Interviewer: The target is the SRCR domain of human SCART1: LRLREGQSRCDGRVEVSLDGVWGRVLDDAWDLRGAGVVCRQLGCRGAQQAYDAPAPSRGSVQVALSRVRCLGTETRLTQCNVSATLQEPAGTSRDAGVVCS

The starting antibody Fv, heavy chain then light, is: VH: QVQLVQSGSELKKPGASVKVSCKASGYNFTDHAIHWVRQAPGQGLEWMGWILHEFNLPTYADDFKGRFVFSLDTSVSTAYLQISSLKAEDTAVYYCARRDTDALALDYWGQGTLVTVSS VL: DIVMTQSPLSLPVTPGEPASISCKSSQSVFYSEKNKDFLAWYLQKPGQSPQLLIYWASDRLSGVPDRFSGSGSGTDFTLKISRVEAEDVGVYYCKQGGLTSAFGQGTKLEIK

Modelled complex:
Amino acid sequence: LRLREGQSRCDGRVEVSLDGVWGRVLDDAWDLRGAGVVCRQLGCRGAQQAYDAPAPSRGSVQVALSRVRCLGTETRLTQCNVSATLQEPAGTSRDAGVVCS
Amino acid sequence: QVQLVQSGSELKKPGASVKVSCKASGYNFTDHAIHWVRQAPGQGLEWMGWILHEFNLPTYADDFKGRFVFSLDTSVSTAYLQISSLKAEDTAVYYCARRDTDALALDYWGQGTLVTVSS
Amino acid sequence: DIVMTQSPLSLPVTPGEPASISCKSSQSVFYSEKNKDFLAWYLQKPGQSPQLLIYWASDRLSGVPDRFSGSGSGTDFTLKISRVEAEDVGVYYCKQGGLTSAFGQGTKLEIK
Repeated sequence: LRLREGQSRCDGRVEVSLDGVWGRVLDDAWDLRGAGVVCRQLGCRGAQQAYDAPAPSRGSVQVALSRVRCLGTETRLTQCNVSATLQEPAGTSRDAGVVCS
Repeated sequence: QVQLVQSGSELKKPGASVKVSCKASGYNFTDHAIHWVRQAPGQGLEWMGWILHEFNLPTYADDFKGRFVFSLDTSVSTAYLQISSLKAEDTAVYYCARRDTDALALDYWGQGTLVTVSS
Repeated sequence: DIVMTQSPLSLPVTPGEPASISCKSSQSVFYSEKNKDFLAWYLQKPGQSPQLLIYWASDRLSGVPDRFSGSGSGTDFTLKISRVEAEDVGVYYCKQGGLTSAFGQGTKLEIK
């Protein structure tokens, strides 16, 4: 788990590593509960913001997780109710972003 | 020494189910993903997807979402492929393979399990 | 999805002669985290399971003879065998290694 294109280690666009490969997290209803799980998993403070980040323009950009639904109490993002997707959803594709405290 | 040993061949009728096993040894089973690969008679290799213990959700290639289910039993270091509602087109050799954490490639393969579906 | 296209699909070769197999991907397979192309080559000998030969486009797996070499970048890749031996007979597959993965169609190398 890491944050990209942010001002610090504790803000930016969410990526996860699955089977050794980094990929994006896409969610059309990304919220503070998921952001809170991300921030805690990274050893940052709680989430201040959950936002829609633009898709990256280069590098490894395949989608790893979609439709992430967290209770907010999980210790790892992969413990939330997630869909693993191997292709971008049709229509508006929005990367999960966070700002941690 | 890393080794993947698969269960023996299966002969099934259309509509039945089959469960192929892949027993791993010689390494820490939970540290490496198991990939599944299909090869229909006379055809090339088809990547089916993968499963890793750390994740609660296996990953399937699009053509294998549905009747194909990957699972693990870490107590016996064994991966499983279950196919339900078997069709004649499911006749193939099914391989399991380990993904190496440095090469990120399939470095050890099982011997294959032939599943034959005929009426 | 990334489509992997191999050519030729059948490659008859005289023993001792070189062989060259092409693999093209529909999209770049460059993996920025490793600064390498995420491309592997596999050989399936008659009656056997596939075996890994090359990973990261050009890195040879330990135990693979040095007559095998991989090259290329981005979308265009080549596997070369400098001097084909009888034991090299089989079907060669390229595969990209991302979260979505696909094999090429295979290239059958035969002794003529």

Where do they meet?

Designer: The antibody surrounds the target's Asp19–Gly20 loop and its flanking strands, including Leu18, Val21 and Trp22, and reaches toward Arg2, Gln62, Thr78 and Leu86. Numbering runs sequentially along each chain. Every structure and change in binding here is computed, not measured.

Interviewer: Take heavy phenylalanine 55 to isoleucine, with light tyrosine 31 to tryptophan.

Designer: That candidate scores far below the parent sequence, our best so far. Heavy Phe55 in CDR-H2 rests on target Leu18 and Thr78, while light Tyr31 in CDR-L1 touches target Val21 and hydrogen-bonds to Trp22's backbone. Losing a ring or a hydroxyl could matter, but no reliable pose emerges to tell us.

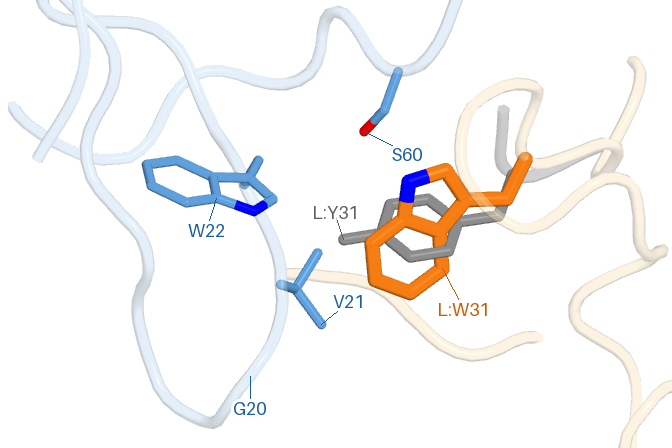
Light tyrosine 31 to tryptophan, overlaid on the parent pose, with the old side chain gray, the new orange, and target residues including Val21 and Trp22 blue. Throughout, dashed lines are the polar contacts of just the one model drawn; the text counts only contacts that most of the models share.

Interviewer: What about heavy arginine 99 to tyrosine, light tyrosine 31 to valine and light glutamate 33 to tryptophan?

Designer: It is far less likely to bind, by the model, and its placement is uncertain. Heavy Arg99 in CDR-H3 pairs with target Asp19, and light Glu33 with target Arg2. Neutral rings cannot replace those salt bridges, nor can valine supply light Tyr31's hydrogen bond.

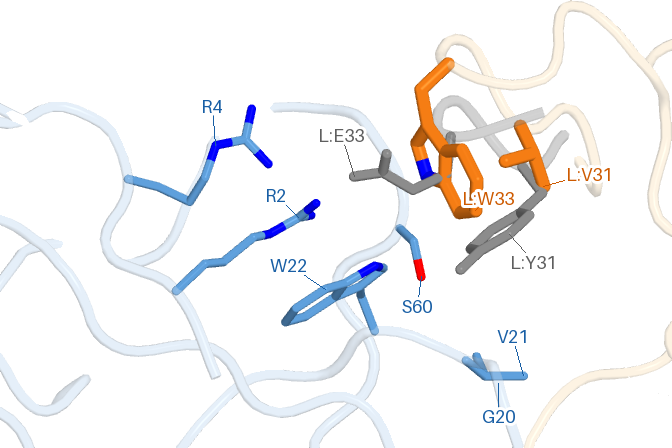
Light glutamate 33 to tryptophan and tyrosine 31 to valine, overlaid on the parent pose near target Arg2, Val21 and Trp22.

Interviewer: Heavy asparagine 56 to lysine, and light phenylalanine 38 to leucine?

Designer: The prediction is about level, so the parent stays. Heavy position 56, previously without a steady partner, gains hydrogen bonds to target Thr78 and Asn81. However, the smaller light Leu38 only grazes target Val21, and heavy Ala33 leaves target Asp19. Gains and losses may cancel.

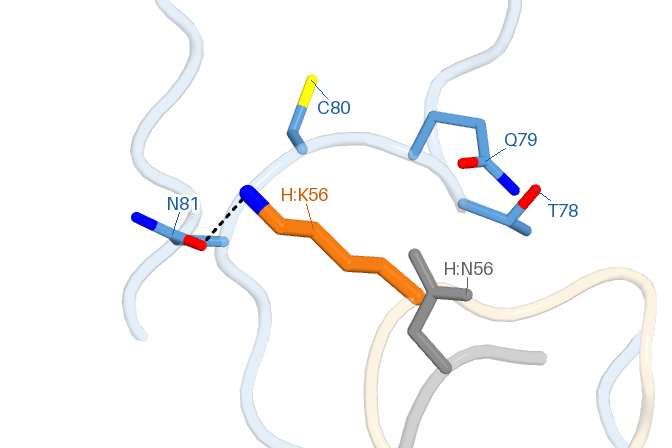
Heavy asparagine 56 to lysine beside target Thr78, Gln79 and Asn81.

Interviewer: Heavy phenylalanine 55 to tryptophan, plus light threonine 100 to tyrosine?

Designer: This comes out ahead in the prediction and becomes the parent sequence. Heavy Trp55 keeps target Leu18 and Thr78 and adds Val16, Leu65, Leu77 and Val82, a largely hydrophobic patch suited to a broad ring. In CDR-L3, light Tyr100 trades a hydrogen bond with target Gln62 for one to Leu86's backbone, and lies against both. Either swap could outweigh the salt bridge heavy Glu54 loses with target Arg76.

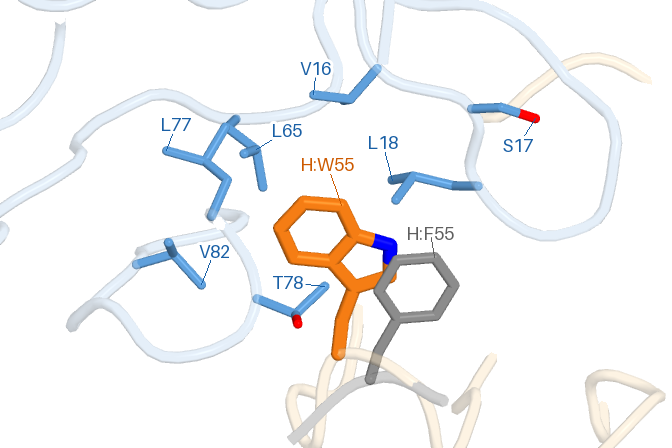
Heavy phenylalanine 55 to tryptophan among target Val16, Leu18, Leu65, Leu77, Thr78 and Val82.

Interviewer: Heavy leucine 104 to valine, with light tyrosine 100 to leucine?

Designer: The calculation has no clear preference, and neither is kept. Heavy Val104 gives up target Gly20 and merely brushes Val21, while heavy Thr101 settles against target Asp19. Light Leu100 loses the hydrogen bond and target Gln62 but still covers Leu86, so nonpolar contact may suffice there.

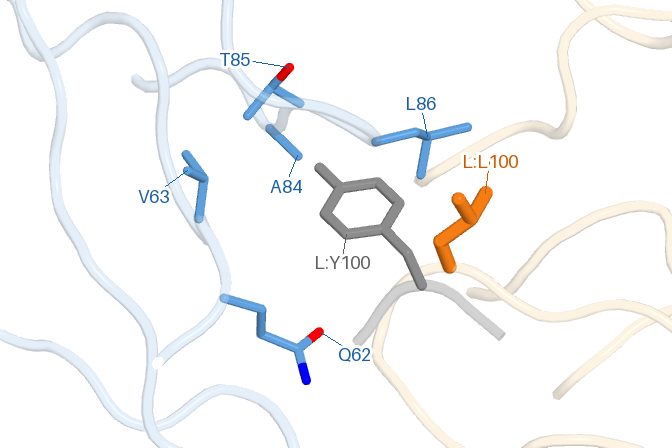
Light tyrosine 100 to leucine near target Gln62 and Leu86.

Interviewer: Heavy glutamate 54 to aspartate, and light tyrosine 100 to glutamate?

Designer: The pair is computed to be unfavorable. Heavy Asp54 restores the salt bridge to target Arg76, but light Glu100 abandons target Leu86, plausibly because a charge suits that greasy surface poorly. Heavy Trp55 also loses target Leu77.

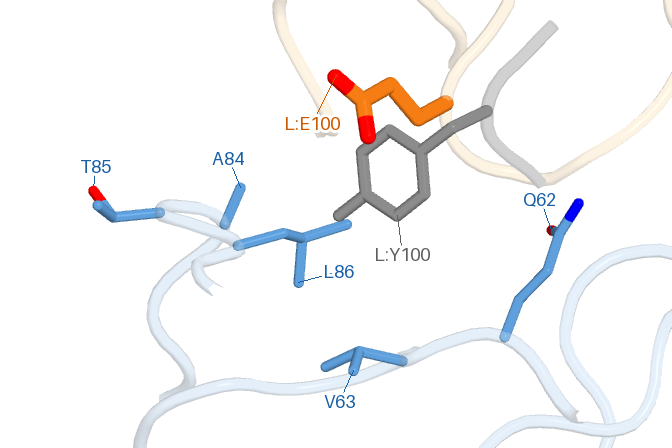
Light tyrosine 100 to glutamate near target Gln62 and Leu86.

Interviewer: Suppose heavy tryptophan 55 to phenylalanine accompanies light glycine 98 to leucine.

Designer: The calculation strongly disfavors that. Heavy Phe55 retains only target Leu18 and Thr78. Light Leu98 presses against target Gln62, which glycine hardly reaches, while light Tyr100 loses Gln62 and heavy Thr59 loses target Leu86. The added bulk may unsettle its neighbors.

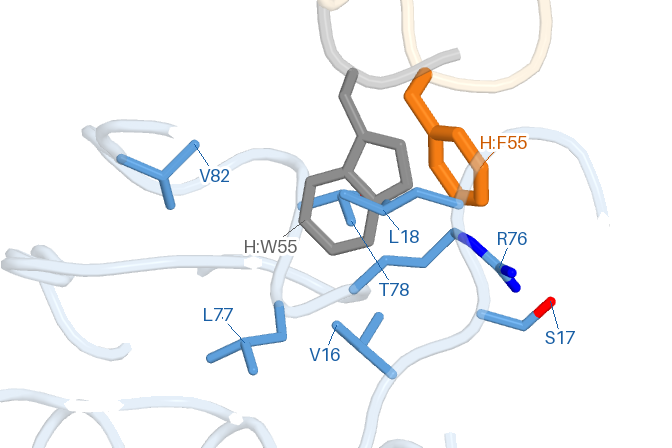
Heavy tryptophan 55 to phenylalanine near target Val16, Leu18, Thr78 and Val82.

Interviewer: Heavy tryptophan 55 to tyrosine, light glutamate 33 to aspartate and light tyrosine 100 to aspartate?

Designer: These score below the parent. Heavy Tyr55 hydrogen-bonds to target Ser17's backbone but covers much less of the hydrophobic patch. Light Asp100 touches target Leu86 without tyrosine's hydrogen bond, and light Asp33 preserves the bridge to target Arg2. New polar contacts apparently cannot repay the lost packing.

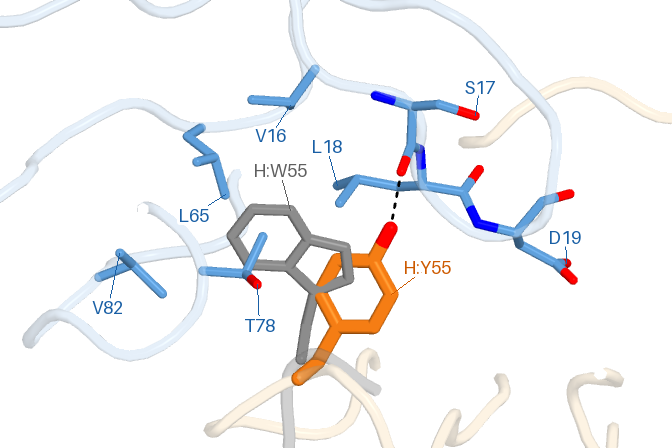
Heavy tryptophan 55 to tyrosine beside target Ser17, Leu18 and Thr78.

Interviewer: Heavy tryptophan 55 to glycine, heavy threonine 101 to tyrosine and light leucine 99 to arginine?

Designer: That falls far behind in the prediction, with no dependable pose. Glycine removes the large ring, and arginine brings charge where light Leu99 nestles among target Leu18, Val21 and Ala64. Both seem costly. Heavy Thr101 only skims target Asp19, and its swap cannot be judged separately.

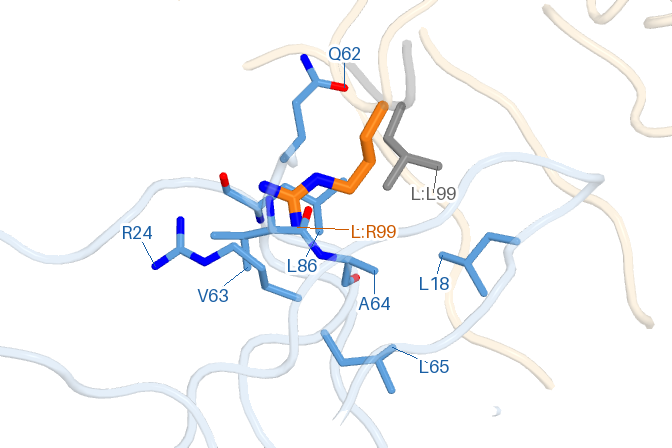
Light leucine 99 to arginine, overlaid on the parent pose near target Leu18, Gln62 and Ala64.

Interviewer: Heavy threonine 59 to tryptophan, light glutamate 33 to aspartate and light leucine 99 to tyrosine?

Designer: The candidate scores about even, leaving the parent in place. Heavy Trp59 exchanges target Leu86 for Leu18, Leu65 and Ala84. Light Tyr99 keeps leucine's contacts and adds hydrogen bonds to the backbone of target Val21 and Gly23. Light Asp33 holds target Arg2, but light Tyr100 loses its bond to target Leu86. A larger footprint brings no clear predicted gain.

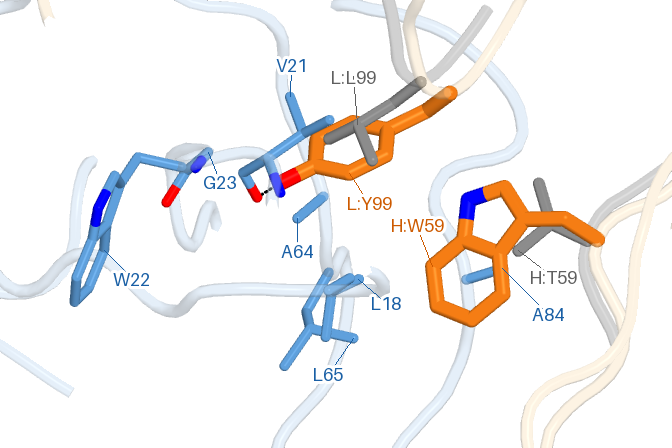
Light leucine 99 to tyrosine and heavy threonine 59 to tryptophan near target Leu18, Val21, Gly23 and Ala84.

Interviewer: And light leucine 99 to tyrosine with light tyrosine 100 to asparagine?

Designer: By the model, it is about as likely to bind, and the parent stands. Light Tyr99 again bonds to target Val21 and Gly23. Light Asn100 loses target Gln62 but keeps both packing and hydrogen bonding with Leu86, suggesting that a neutral polar side chain can serve here.

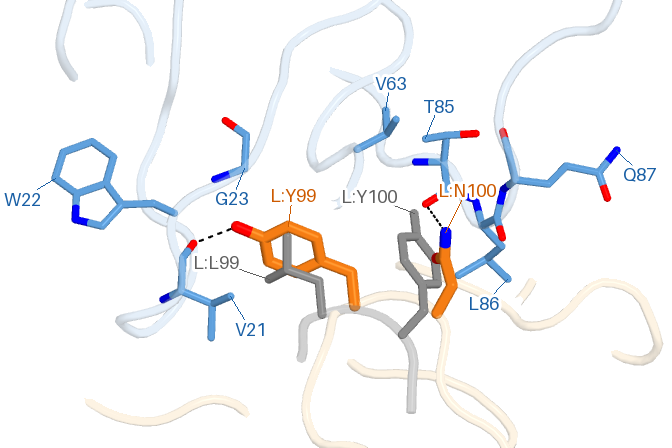
Light leucine 99 to tyrosine and tyrosine 100 to asparagine near target Val21, Gly23 and Leu86.

Interviewer: Heavy leucine 52 to isoleucine, heavy tryptophan 55 to phenylalanine and light tyrosine 100 to threonine?

Designer: Together they are disfavored by the calculation. Heavy Ile52 loosens leucine's contact with target Asp19, and the other swaps restore starting residues. Heavy Phe55 misses target Val16 and Leu77, while light Thr100 bonds to target Gln62 instead of Leu86. Heavy Glu54 regains target Arg76, again without rescuing the candidate.

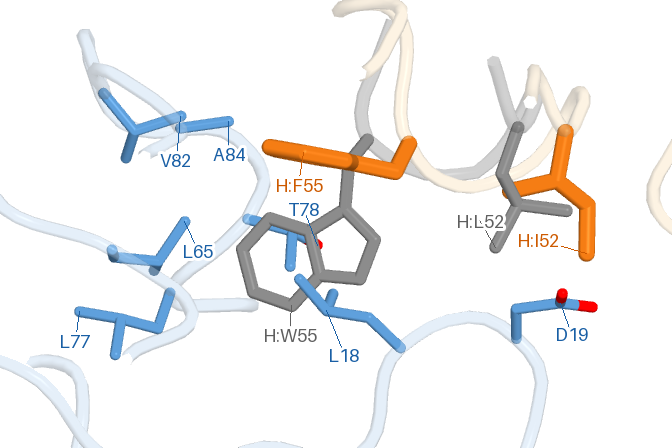
Heavy tryptophan 55 to phenylalanine and leucine 52 to isoleucine near target Leu18, Asp19 and Leu77.

Interviewer: Within the heavy chain, how about histidine 32 to arginine, threonine 101 to tyrosine and leucine 104 to isoleucine?

Designer: That scores above the parent, and all three carry forward. The contacts don't explain why. Heavy Arg32 in CDR-H1 only grazes target Asp19, as histidine does, heavy Tyr101 has no steady partner, and heavy Ile104 sits on target Gly20 like leucine.

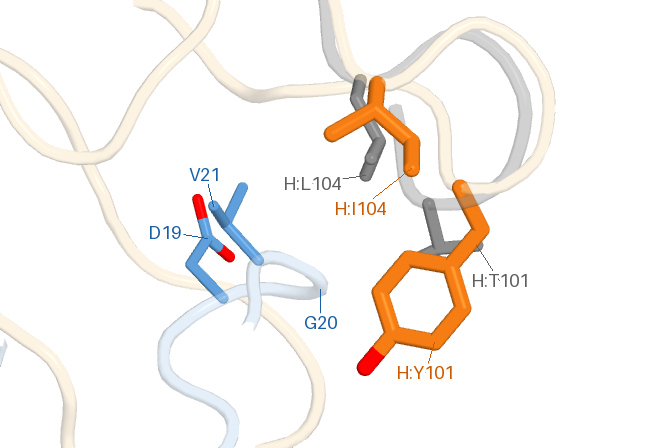
Heavy leucine 104 to isoleucine and threonine 101 to tyrosine by target Asp19, Gly20 and Val21.

Interviewer: Heavy glutamate 54 to tyrosine, light valine 29 to isoleucine and light glutamate 33 to aspartate?

Designer: The combination comes out behind in the prediction. Heavy Tyr54 largely loses glutamate's contact with target Thr78, a possible cause. Light Ile29 only just reaches target Ser60, and light Asp33 keeps target Arg2 and Trp22.

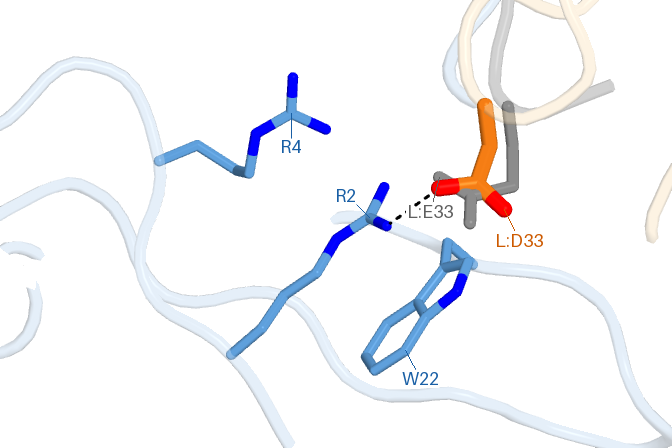
Light glutamate 33 to aspartate near target Arg2, Arg4 and Trp22.

Interviewer: What of light glutamate 33 to aspartate with light serine 101 to histidine?

Designer: This is computed to be favorable, giving a new parent sequence. Light Asp33 keeps the bridge to target Arg2 but leaves Trp22, and light His101, like serine, makes no steady contact. Meanwhile heavy Arg99 gains a hydrogen bond to target Asp19's backbone, heavy Tyr101 meets target Gly20, and heavy Ile104 reaches target Val21. The benefit may be indirect, through a better-seated CDR-H3.

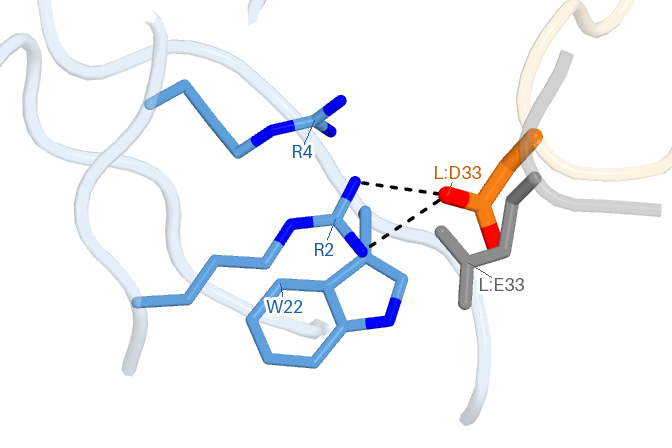
Light glutamate 33 to aspartate with target Arg2, Arg4 and Trp22.

Interviewer: Heavy leucine 57 to tyrosine, with heavy arginine 99 to tyrosine?

Designer: The model makes that much less likely to bind. Heavy Tyr99 touches target Asp19 but loses the salt bridge and hydrogen bond, and heavy Ala33 and Trp50 lose Asp19 too. Heavy Tyr57 moves from target Val82 and Ala84 to Cys80 and Asn81. New CDR-H2 hydrogen bonds apparently cannot compensate.

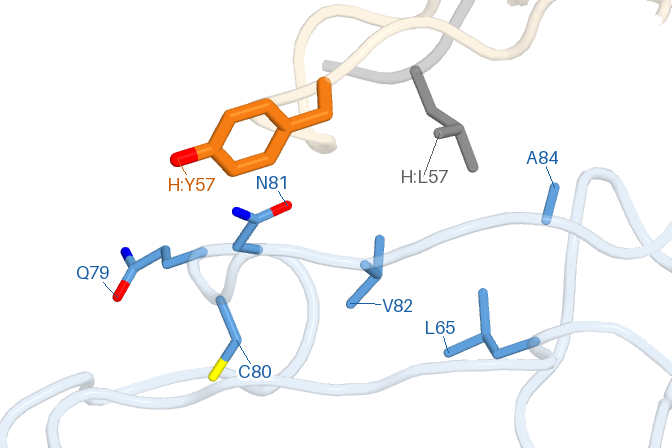
Heavy leucine 57 to tyrosine near target Cys80, Asn81, Val82 and Ala84.

Interviewer: Which design is best overall?

Designer: The one carrying heavy Arg32, Trp55, Tyr101 and Ile104 with light Asp33, Tyr100 and His101. It scores far above the start, with a confidently predicted interface: VH: QVQLVQSGSELKKPGASVKVSCKASGYNFTDRAIHWVRQAPGQGLEWMGWILHEWNLPTYADDFKGRFVFSLDTSVSTAYLQISSLKAEDTAVYYCARRDYDAIALDYWGQGTLVTVSS VL: DIVMTQSPLSLPVTPGEPASISCKSSQSVFYSDKNKDFLAWYLQKPGQSPQLLIYWASDRLSGVPDRFSGSGSGTDFTLKISRVEAEDVGVYYCKQGGLYHAFGQGTKLEIK

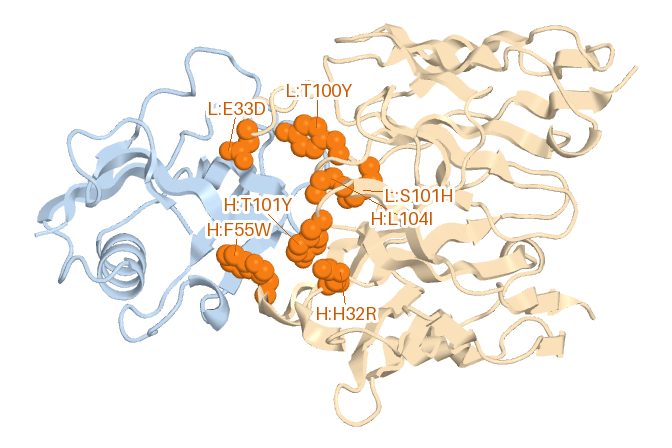
The final complex, target pale blue and binder pale orange, with side chains that differ from the start as orange spheres.

Interviewer: So what does this target want?

Designer: The predictions favor enclosing target Asp19 with a positive charge at heavy 99, supported by hydrogen bonds from heavy His35 and, in the final model, heavy Tyr101. They favor tryptophan at heavy 55 for the hydrophobic patch around target Leu18, with heavy Leu57 against target Val82 and Ala84. On the light chain, they favor an acid at 33 facing target Arg2, tyrosine at 31 by target Trp22, leucine or tyrosine at 99, and a neutral side chain at 100 against target Leu86.

Since swaps come in groups, individual effects remain inferences. Still, the predictions argue against shrinking heavy Trp55, neutralizing heavy Arg99, enlarging light Gly98, or placing arginine at light 99 or an acid at light 100.